# A helical minibinder against an Imm33 domain protein

The target, an immunity protein Imm33 domain-containing protein from Ornithinimicrobium: MELDAARVARIYGSPLHLPDPSEMLGLAQDAREEAWPLNGLRHRPEGGACGWFVWAGEELSADPDFFRPVHVGHLATRCPSVLPYLGLAPGWRFLIAPGYEDVWCDPSLLSPVVRRW

The starting binder, 63 residues long: NPELSEKERKILEFMKERYPNVAEVLEKDFKYRKEFLAEAAAEGVPADDLPGKYAAYLKKLRQ

Folding the sequences together gives this model.
Amino acid sequence: MELDAARVARIYGSPLHLPDPSEMLGLAQDAREEAWPLNGLRHRPEGGACGWFVWAGEELSADPDFFRPVHVGHLATRCPSVLPYLGLAPGWRFLIAPGYEDVWCDPSLLSPVVRRW
Amino acid sequence: NPELSEKERKILEFMKERYPNVAEVLEKDFKYRKEFLAEAAAEGVPADDLPGKYAAYLKKLRQ
Repeated sequence: MELDAARVARIYGSPLHLPDPSEMLGLAQDAREEAWPLNGLRHRPEGGACGWFVWAGEELSADPDFFRPVHVGHLATRCPSVLPYLGLAPGWRFLIAPGYEDVWCDPSLLSPVVRRW
Repeated sequence: NPELSEKERKILEFMKERYPNVAEVLEKDFKYRKEFLAEAAAEGVPADDLPGKYAAYLKKLRQ
């Protein structure tokens, strides 16, 4: 995982920010290996959370807790294909499927949200 | 304008409270997915091709 993550970060020009396996991320209930495409985005880390949110592209759960906390270390069995991308820095996103890989930085994840009151 | 489904609205409502930046990204993705699927259906895109073509669709929007 670490070597693959360092390689992905280098290829796409992201700083390398490896999460600790004990940190949490948000995993959609429908996200599993082969539920293509698998999407990820990284928010700023906050209190034991590494900032990642990972979801599948086809079916959305009606569960109000769409994202469930999962240890980074448990992803090897649920969605091993996303592991190489988890070292991308906050603000980065990925979308992957068989034969397709897209990795980019989304500045809106790093900017203050325009507040509407 | 395309209407978000009840499921999509509930997800966004939940996310907006703590992660408004994430909710904004998800809302755009939900809308783009709806637009993409309508185009793909009109073109008769086979189901097996949808994930890769959706990824390409999103990439073009960022260019």

The site centered on target strands bearing Leu41, Phe53, Trp55, Phe67 and Leu95. Binder helix 1 laid Met15, Tyr19, Val22, Val25 and Leu26 along this nonpolar surface, while helix 2 reached target Trp36, Pro37, Leu95 and Tyr100. Binder Arg18, Asp29 and Arg62 formed salt bridges with target Glu46, Arg93 and Asp102, respectively.

All structures and binding outcomes here were computed, not measured. Each trial mutated the best design so far, called the template.

## Helix 1 and the ends of the chain

Trial 1 changed Lys7 to Tyr, Leu26 to Glu, Phe30 to Met and Arg33 to Leu, giving a weaker predicted hit than the template. The variant could not be placed reliably. Leu26 had rested against target Trp55 and Phe67, where burying a carboxylate would plausibly be costly, although any of the mutations could have contributed.

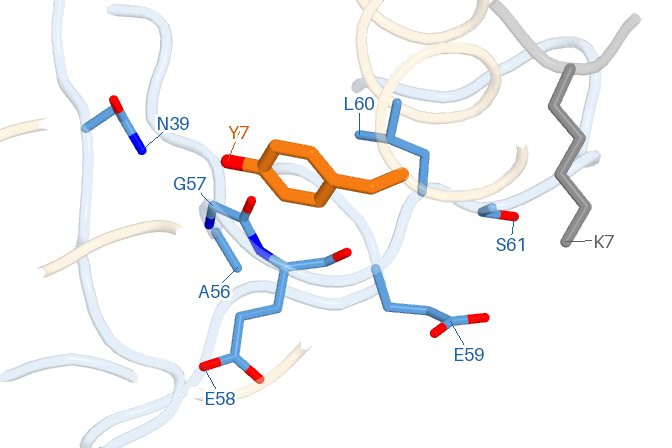
Lys7 to Tyr, overlaid on the template pose near target Leu60 and Ser61, with the old side chain gray, the new one orange and target residues blue. Each close-up shows one of several predicted models, with close polar atoms joined by dashes; the text follows the consensus of the predictions, so the two can differ.

In trial 2, the computed effect of Leu26 to Phe with Arg62 to Lys was to reduce binding. No dependable pose emerged. A rigid ring may have crowded target Trp55 and Phe67, or lysine may have been a poor substitute for arginine against target Asp102 and Trp104.

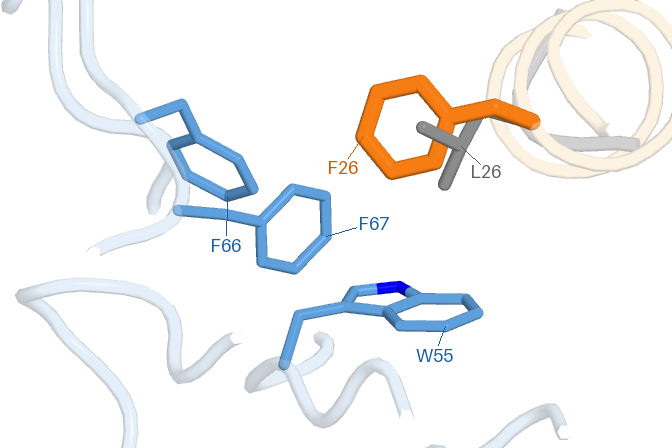
Leu26 to Phe, overlaid on the template pose beside target Trp55, Phe66 and Phe67.

Asn1 to Met, in trial 3, probably left modelled binding about as tight, and was not retained. Neither side chain made lasting contact with the target from this terminal loop.

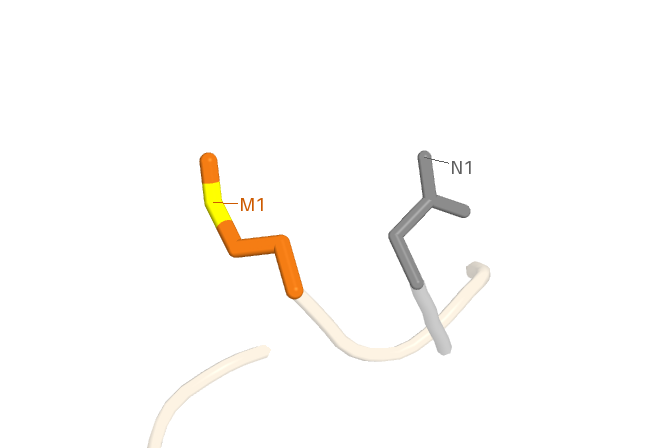
Asn1 to Met, with no target residue near enough to draw.

The binder bearing Val25 to Asp, in trial 4, was predicted to engage the target less tightly than the template. Valine had nestled against target Leu41 and Leu109. The new pose was uncertain, but aspartate would presumably have had to shed water beside leucines that offered no hydrogen bonding side chains in return.

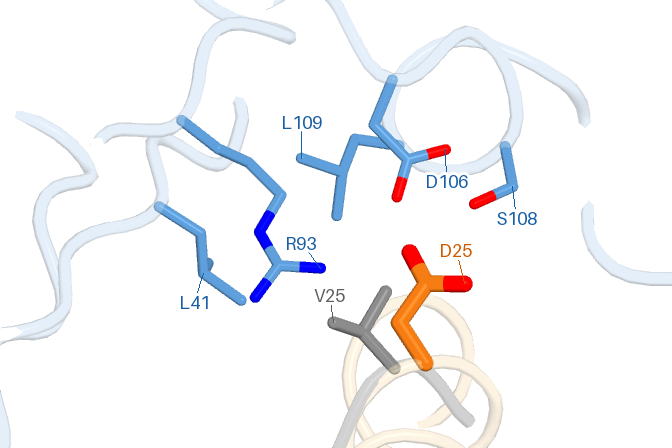
Val25 to Asp, overlaid on the template pose near target Leu41, Arg93 and Leu109.

## Helix 2 over target Leu95 and Tyr100

Trial 5 changed Leu58 to Arg and gave a far stronger predicted hit, which became the template. Leucine had only grazed target Leu95, whereas the longer arginine packed against it. Binder Val25 and Asp29 also gained contact with target Trp55, the latter with a hydrogen bond. These gains apparently outweighed placing Arg58 near the like charge of target Arg93, which lost its salt bridge to binder Asp29.

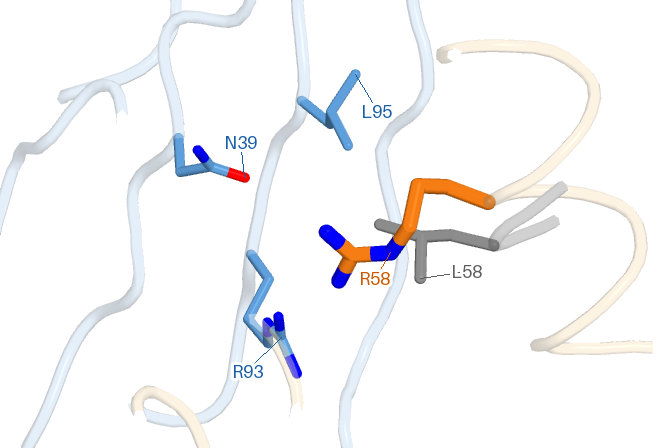
Leu58 to Arg beside target Asn39, Arg93 and Leu95.

Trial 6 combined Ile11 to Val, Arg33 to Tyr, Ala55 to Val and Ala56 to Glu; the predicted effect was to improve binding, and all were carried forward. Ala55 had touched only target Tyr100, but valine also reached Leu95, Glu101 and Asp102, and binder Glu56 newly met the Tyr100 side chain. Fuller packing under helix 2 may have offset the loss of Arg33's hydrogen bonds to the target backbone, though no mutation was tested alone.

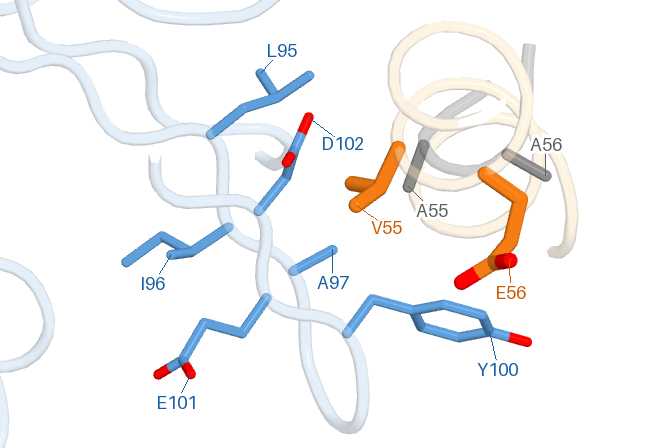
Ala55 to Val and Ala56 to Glu against target Leu95, Tyr100, Glu101 and Asp102.

## Around target His43 and Trp36

In trial 7, Asn21 to Arg was expected to leave binding about as tight, and the template stood. Asparagine had hydrogen bonded to the backbone of target Ser111. Arginine bonded instead to the backbone of target Pro112 and lay along Leu109, Ser111 and Val113, extra contact that brought no clear benefit.

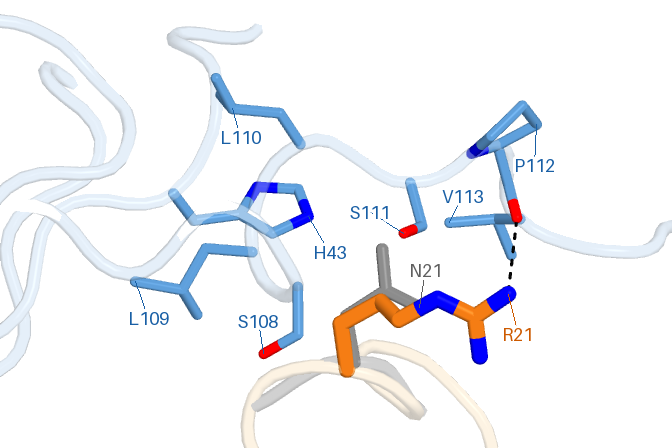
Asn21 to Arg beside target Leu109, Ser111, Pro112 and Val113.

With Val22 to Tyr and Pro51 to Asp, the trial 8 binder was modelled as engaging the target far less tightly. It found no convincing pose. Val22 had fitted against target Leu41, His43 and Phe53, and Pro51 against target Trp36 and Pro37. Excess bulk at the first patch and charge at the second were both plausible causes.

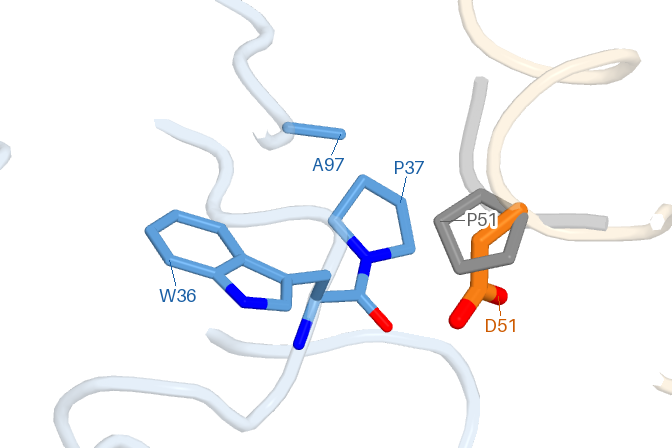
Pro51 to Asp, overlaid on the template pose near target Trp36, Pro37 and Ala97.

Trial 9, Pro51 to Phe with Val55 to Ala, yielded a far weaker predicted hit. Phenylalanine kept proline's partners and added target Ala97 and Tyr100, but alanine merely brushed target Leu95 and Asp102. Binder Glu56 and Arg58 lost their packing too, suggesting that the larger ring, the smaller residue 55, or both had unseated helix 2.

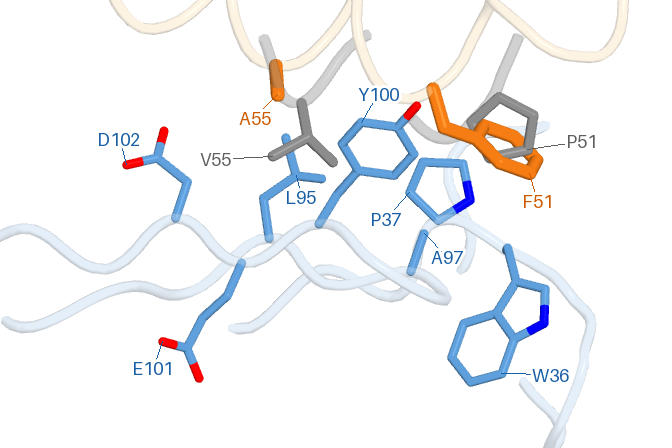
Pro51 to Phe and Val55 to Ala among target Trp36, Pro37, Leu95 and Tyr100.

In trial 10, the computed effect of Tyr19 to Phe, Asn21 to Asp, Val22 to Met and Arg62 to Lys was to reduce binding sharply. Without a trustworthy pose, the cause remained open. As in trial 8, a larger side chain had replaced Val22 beside target Leu41, His43 and Phe53, hinting at limited room there.

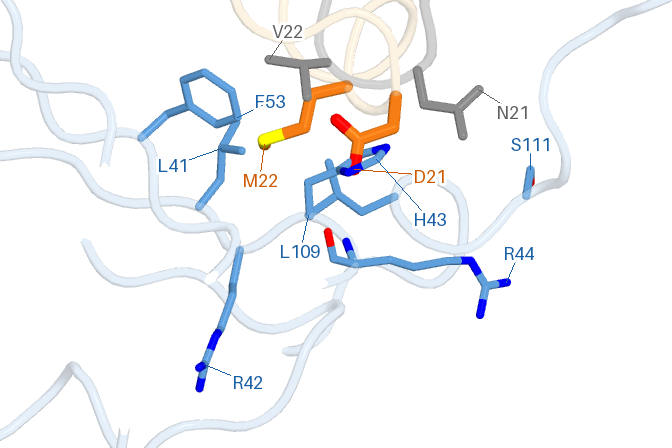
Asn21 to Asp and Val22 to Met, overlaid on the template pose near target Leu41, His43 and Phe53.

## Across the target's central strands

Tyr19 to Met with Ala23 to Gly, in trial 11, probably tightened modelled binding, and the variant became the template. Tyrosine had lain against target His43 and Phe53, whereas methionine met target Phe67; residue 23 made no steady contact in either form. The pose shifted, taking binder Val11 from target Phe66 to Met24 and Gly48 and letting binder Lys7 hydrogen bond to the backbone of target Ser22. The gain may have come from this reseating as a whole.

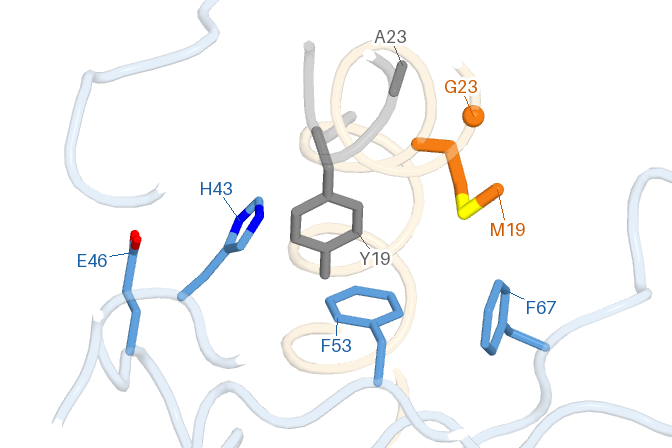
Tyr19 to Met and Ala23 to Gly with target His43, Glu46, Phe53 and Phe67.

The trial 12 binder, bearing Asp29 to Ala, Phe30 to Gln, Tyr54 to Gln and Arg62 to Val, was predicted to engage the target far less tightly. The salt bridges to target Arg93 and Asp102 disappeared, as did the aromatic packing of Phe30 on target Leu60 and of Tyr54 on target Pro37 and Leu95. Hydrogen bonds from the glutamines to target Asn39 and the Glu101 backbone evidently did not compensate.

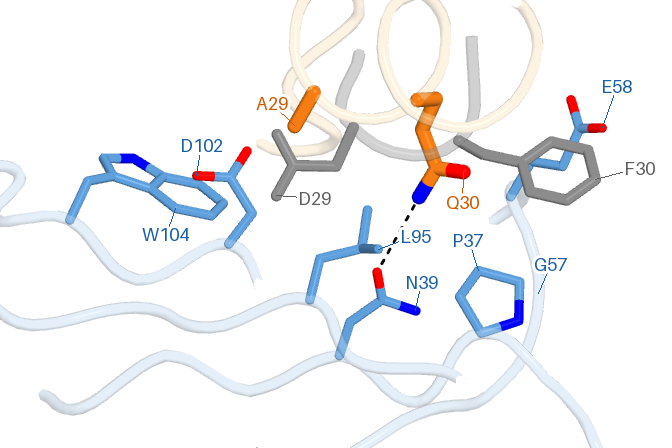
Phe30 to Gln and Asp29 to Ala near target Asn39, Glu58 and Trp104, with the template overlaid on the new pose.

Trial 13 changed Glu8 to Gln, Glu17 to Met, Arg18 to Tyr and Val22 to Ala, giving a much weaker computed hit. Tyr18 offered target Glu46 a hydrogen bond in place of a salt bridge, and Ala22 fell short of target Phe53 and Phe67, which valine had reached. Binder Phe14 also parted from that Phe53 ring, so poorer coverage of the aromatic surface likely contributed.

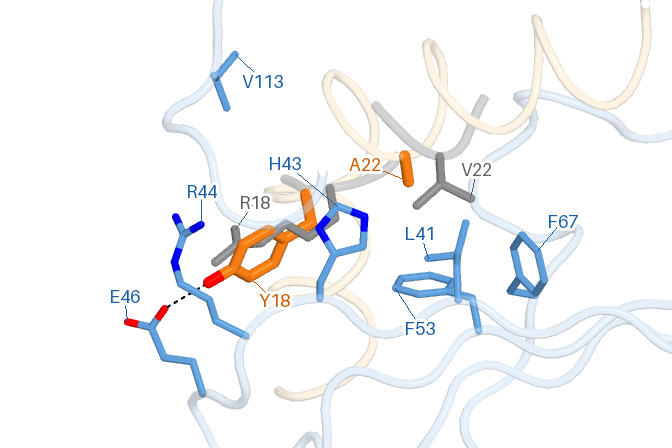
Arg18 to Tyr and Val22 to Ala near target His43, Glu46, Phe53 and Phe67.

In trial 14, the predicted effect of Val55 to His alone was to reduce binding greatly. Valine had been surrounded by target Leu95, Ile96, Tyr100, Glu101 and Asp102. The variant's placement was unreliable, but the larger, polar ring presumably did not fit a space suited to a compact nonpolar group.

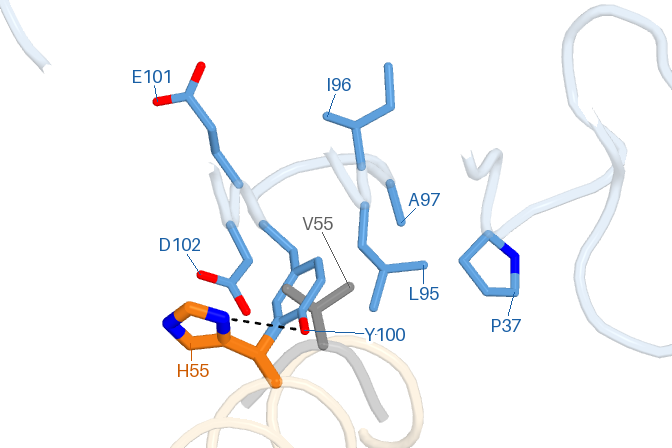
Val55 to His among target Leu95, Ile96, Tyr100 and Asp102.

## Along helix 1, from target Pro69 to Glu58

Trial 15 combined Leu12 to Trp, Glu17 to Asp, Tyr33 to Arg and Lys59 to Arg, and was expected to leave binding far looser. Tryptophan spread beyond leucine's partner, target Pro69, onto Gly26, Phe67 and Arg68, and Arg59 gained a salt bridge to target Asp102. However, binder Lys7 lost its hydrogen bond and Phe14 some of its packing. These mixed changes did not readily explain so large a drop.

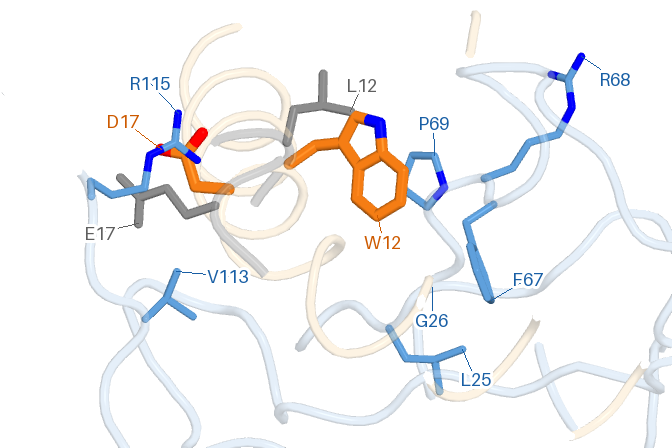
Leu12 to Trp and Glu17 to Asp with target Gly26, Phe67, Pro69 and Arg115.

Carrying Arg18 to Gln and Tyr33 to Leu, the trial 16 binder was computed to engage the target less tightly. Glutamine stayed against target His43 and Phe53 but, being neutral, could not keep the salt bridge to Glu46. Binder residue 33 moved from target Glu58 to Trp36. The lost charge pair was a plausible cause, though not an isolated one.

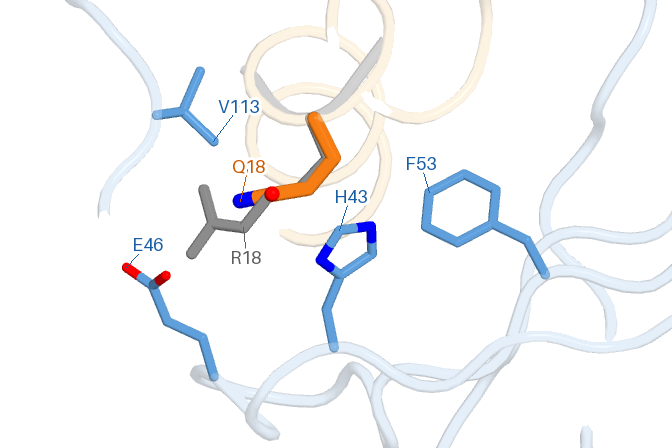
Arg18 to Gln beside target His43, Glu46 and Phe53.

Trial 17, Tyr33 to Met, gave a predicted hit comparable to the template and was not retained. Methionine left target Glu58 for Trp36 and Pro37. Contacts elsewhere changed just as in trial 16, which strengthened the inference that losing Arg18 had caused that earlier decline.

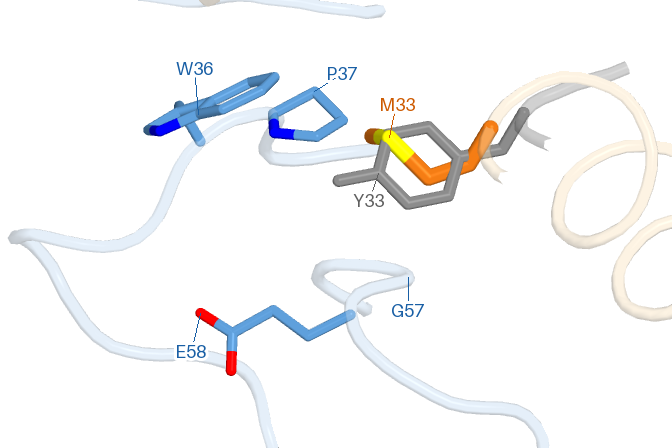
Tyr33 to Met among target Trp36, Pro37, Gly57 and Glu58.

In trial 18, Leu12 to Arg, Asp29 to Asn, Phe30 to His and Arg62 to Ala did essentially nothing to predicted binding, and the template stayed. Arg12 still touched target Pro69, and His30 kept a ring against target Glu59 and Leu60. The salt bridges to target Arg93 and Asp102 were lost, so they were either dispensable or offset by new hydrogen bonds from binder Asn29, His30 and Tyr54 to target Glu58.

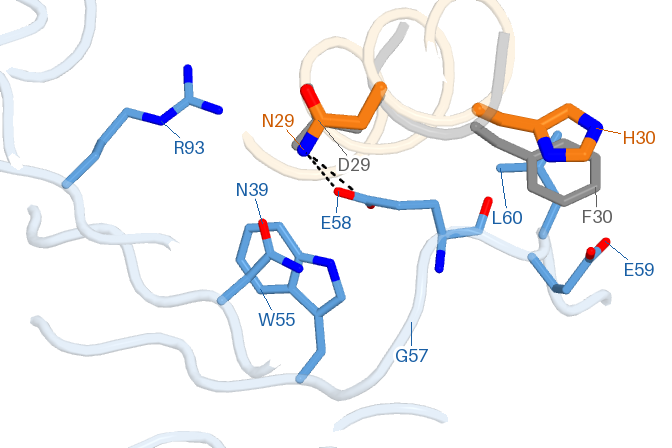
Phe30 to His and Asp29 to Asn near target Glu58, Glu59, Leu60 and Arg93.

Asn1 to Met, Met19 to Ala, Lys31 to Gln and Asp49 to Glu, in trial 19, probably left modelled binding far weaker. Alanine lost methionine's contact with target Phe67, and binder Val11 and Phe14 shed some packing. Met1 gained contact with target Arg68, while residues 31 and 49 stayed off the interface, making the truncation at 19 the likeliest cause.

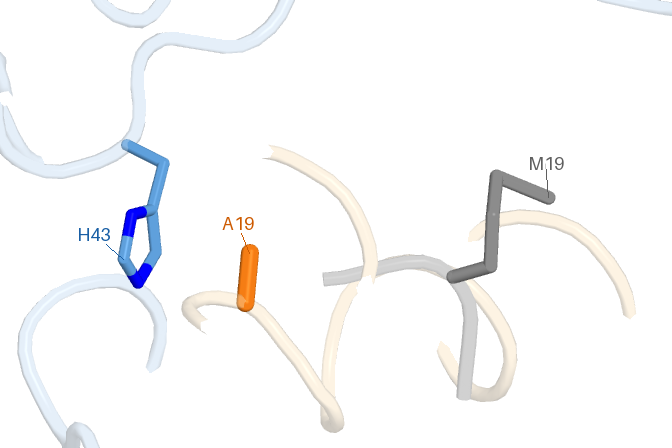
Met19 to Ala near target His43, with the template overlaid on the new pose.

## The interface as a whole

The best design was that of trial 11, predicted to bind far more strongly than the start. It carried Ile11 to Val, Tyr19 to Met, Ala23 to Gly, Arg33 to Tyr, Ala55 to Val, Ala56 to Glu and Leu58 to Arg.

Its sequence: NPELSEKERKVLEFMKERMPNVGEVLEKDFKYYKEFLAEAAAEGVPADDLPGKYVEYRKKLRQ

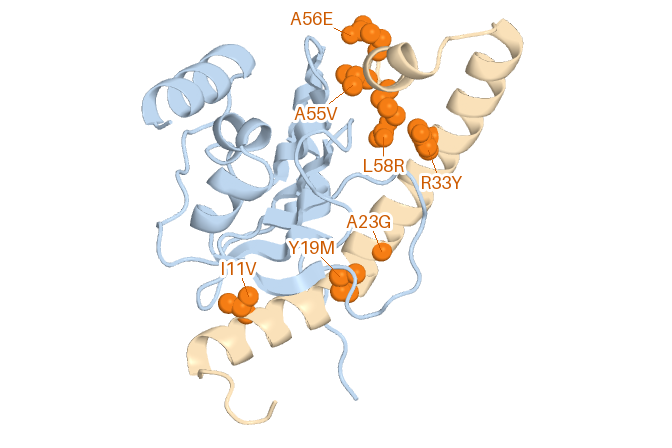
The final complex, with the target pale blue, the binder pale orange and side chains that differ from the start as orange spheres.

On helix 1, the predictions favored a nonpolar face of Phe14, Met15, Met19, Val22, Val25 and Leu26 over target Leu41, Phe53, Trp55 and Phe67, with positively charged Arg18 paired to target Glu46. On helix 2, they favored compact Val55 between target Leu95 and Tyr100 and a long Arg58 reaching the same leucine, both supported by single mutations. Less direct evidence supported the rings of binder Pro51 and Tyr54 beside target Trp36 and Pro37. Binder positions 1, 21 and 33 tolerated some substitution, as did 12, 29, 30 and 62 in one combination.

The predictions disfavored aspartate at binder position 25 and histidine at 55. Combined mutations also argued against acids at 26 and 51, side chains larger or smaller than valine at 22, and alanine at 19 or 55. Added contacts did not reliably help when existing packing was lost along the way.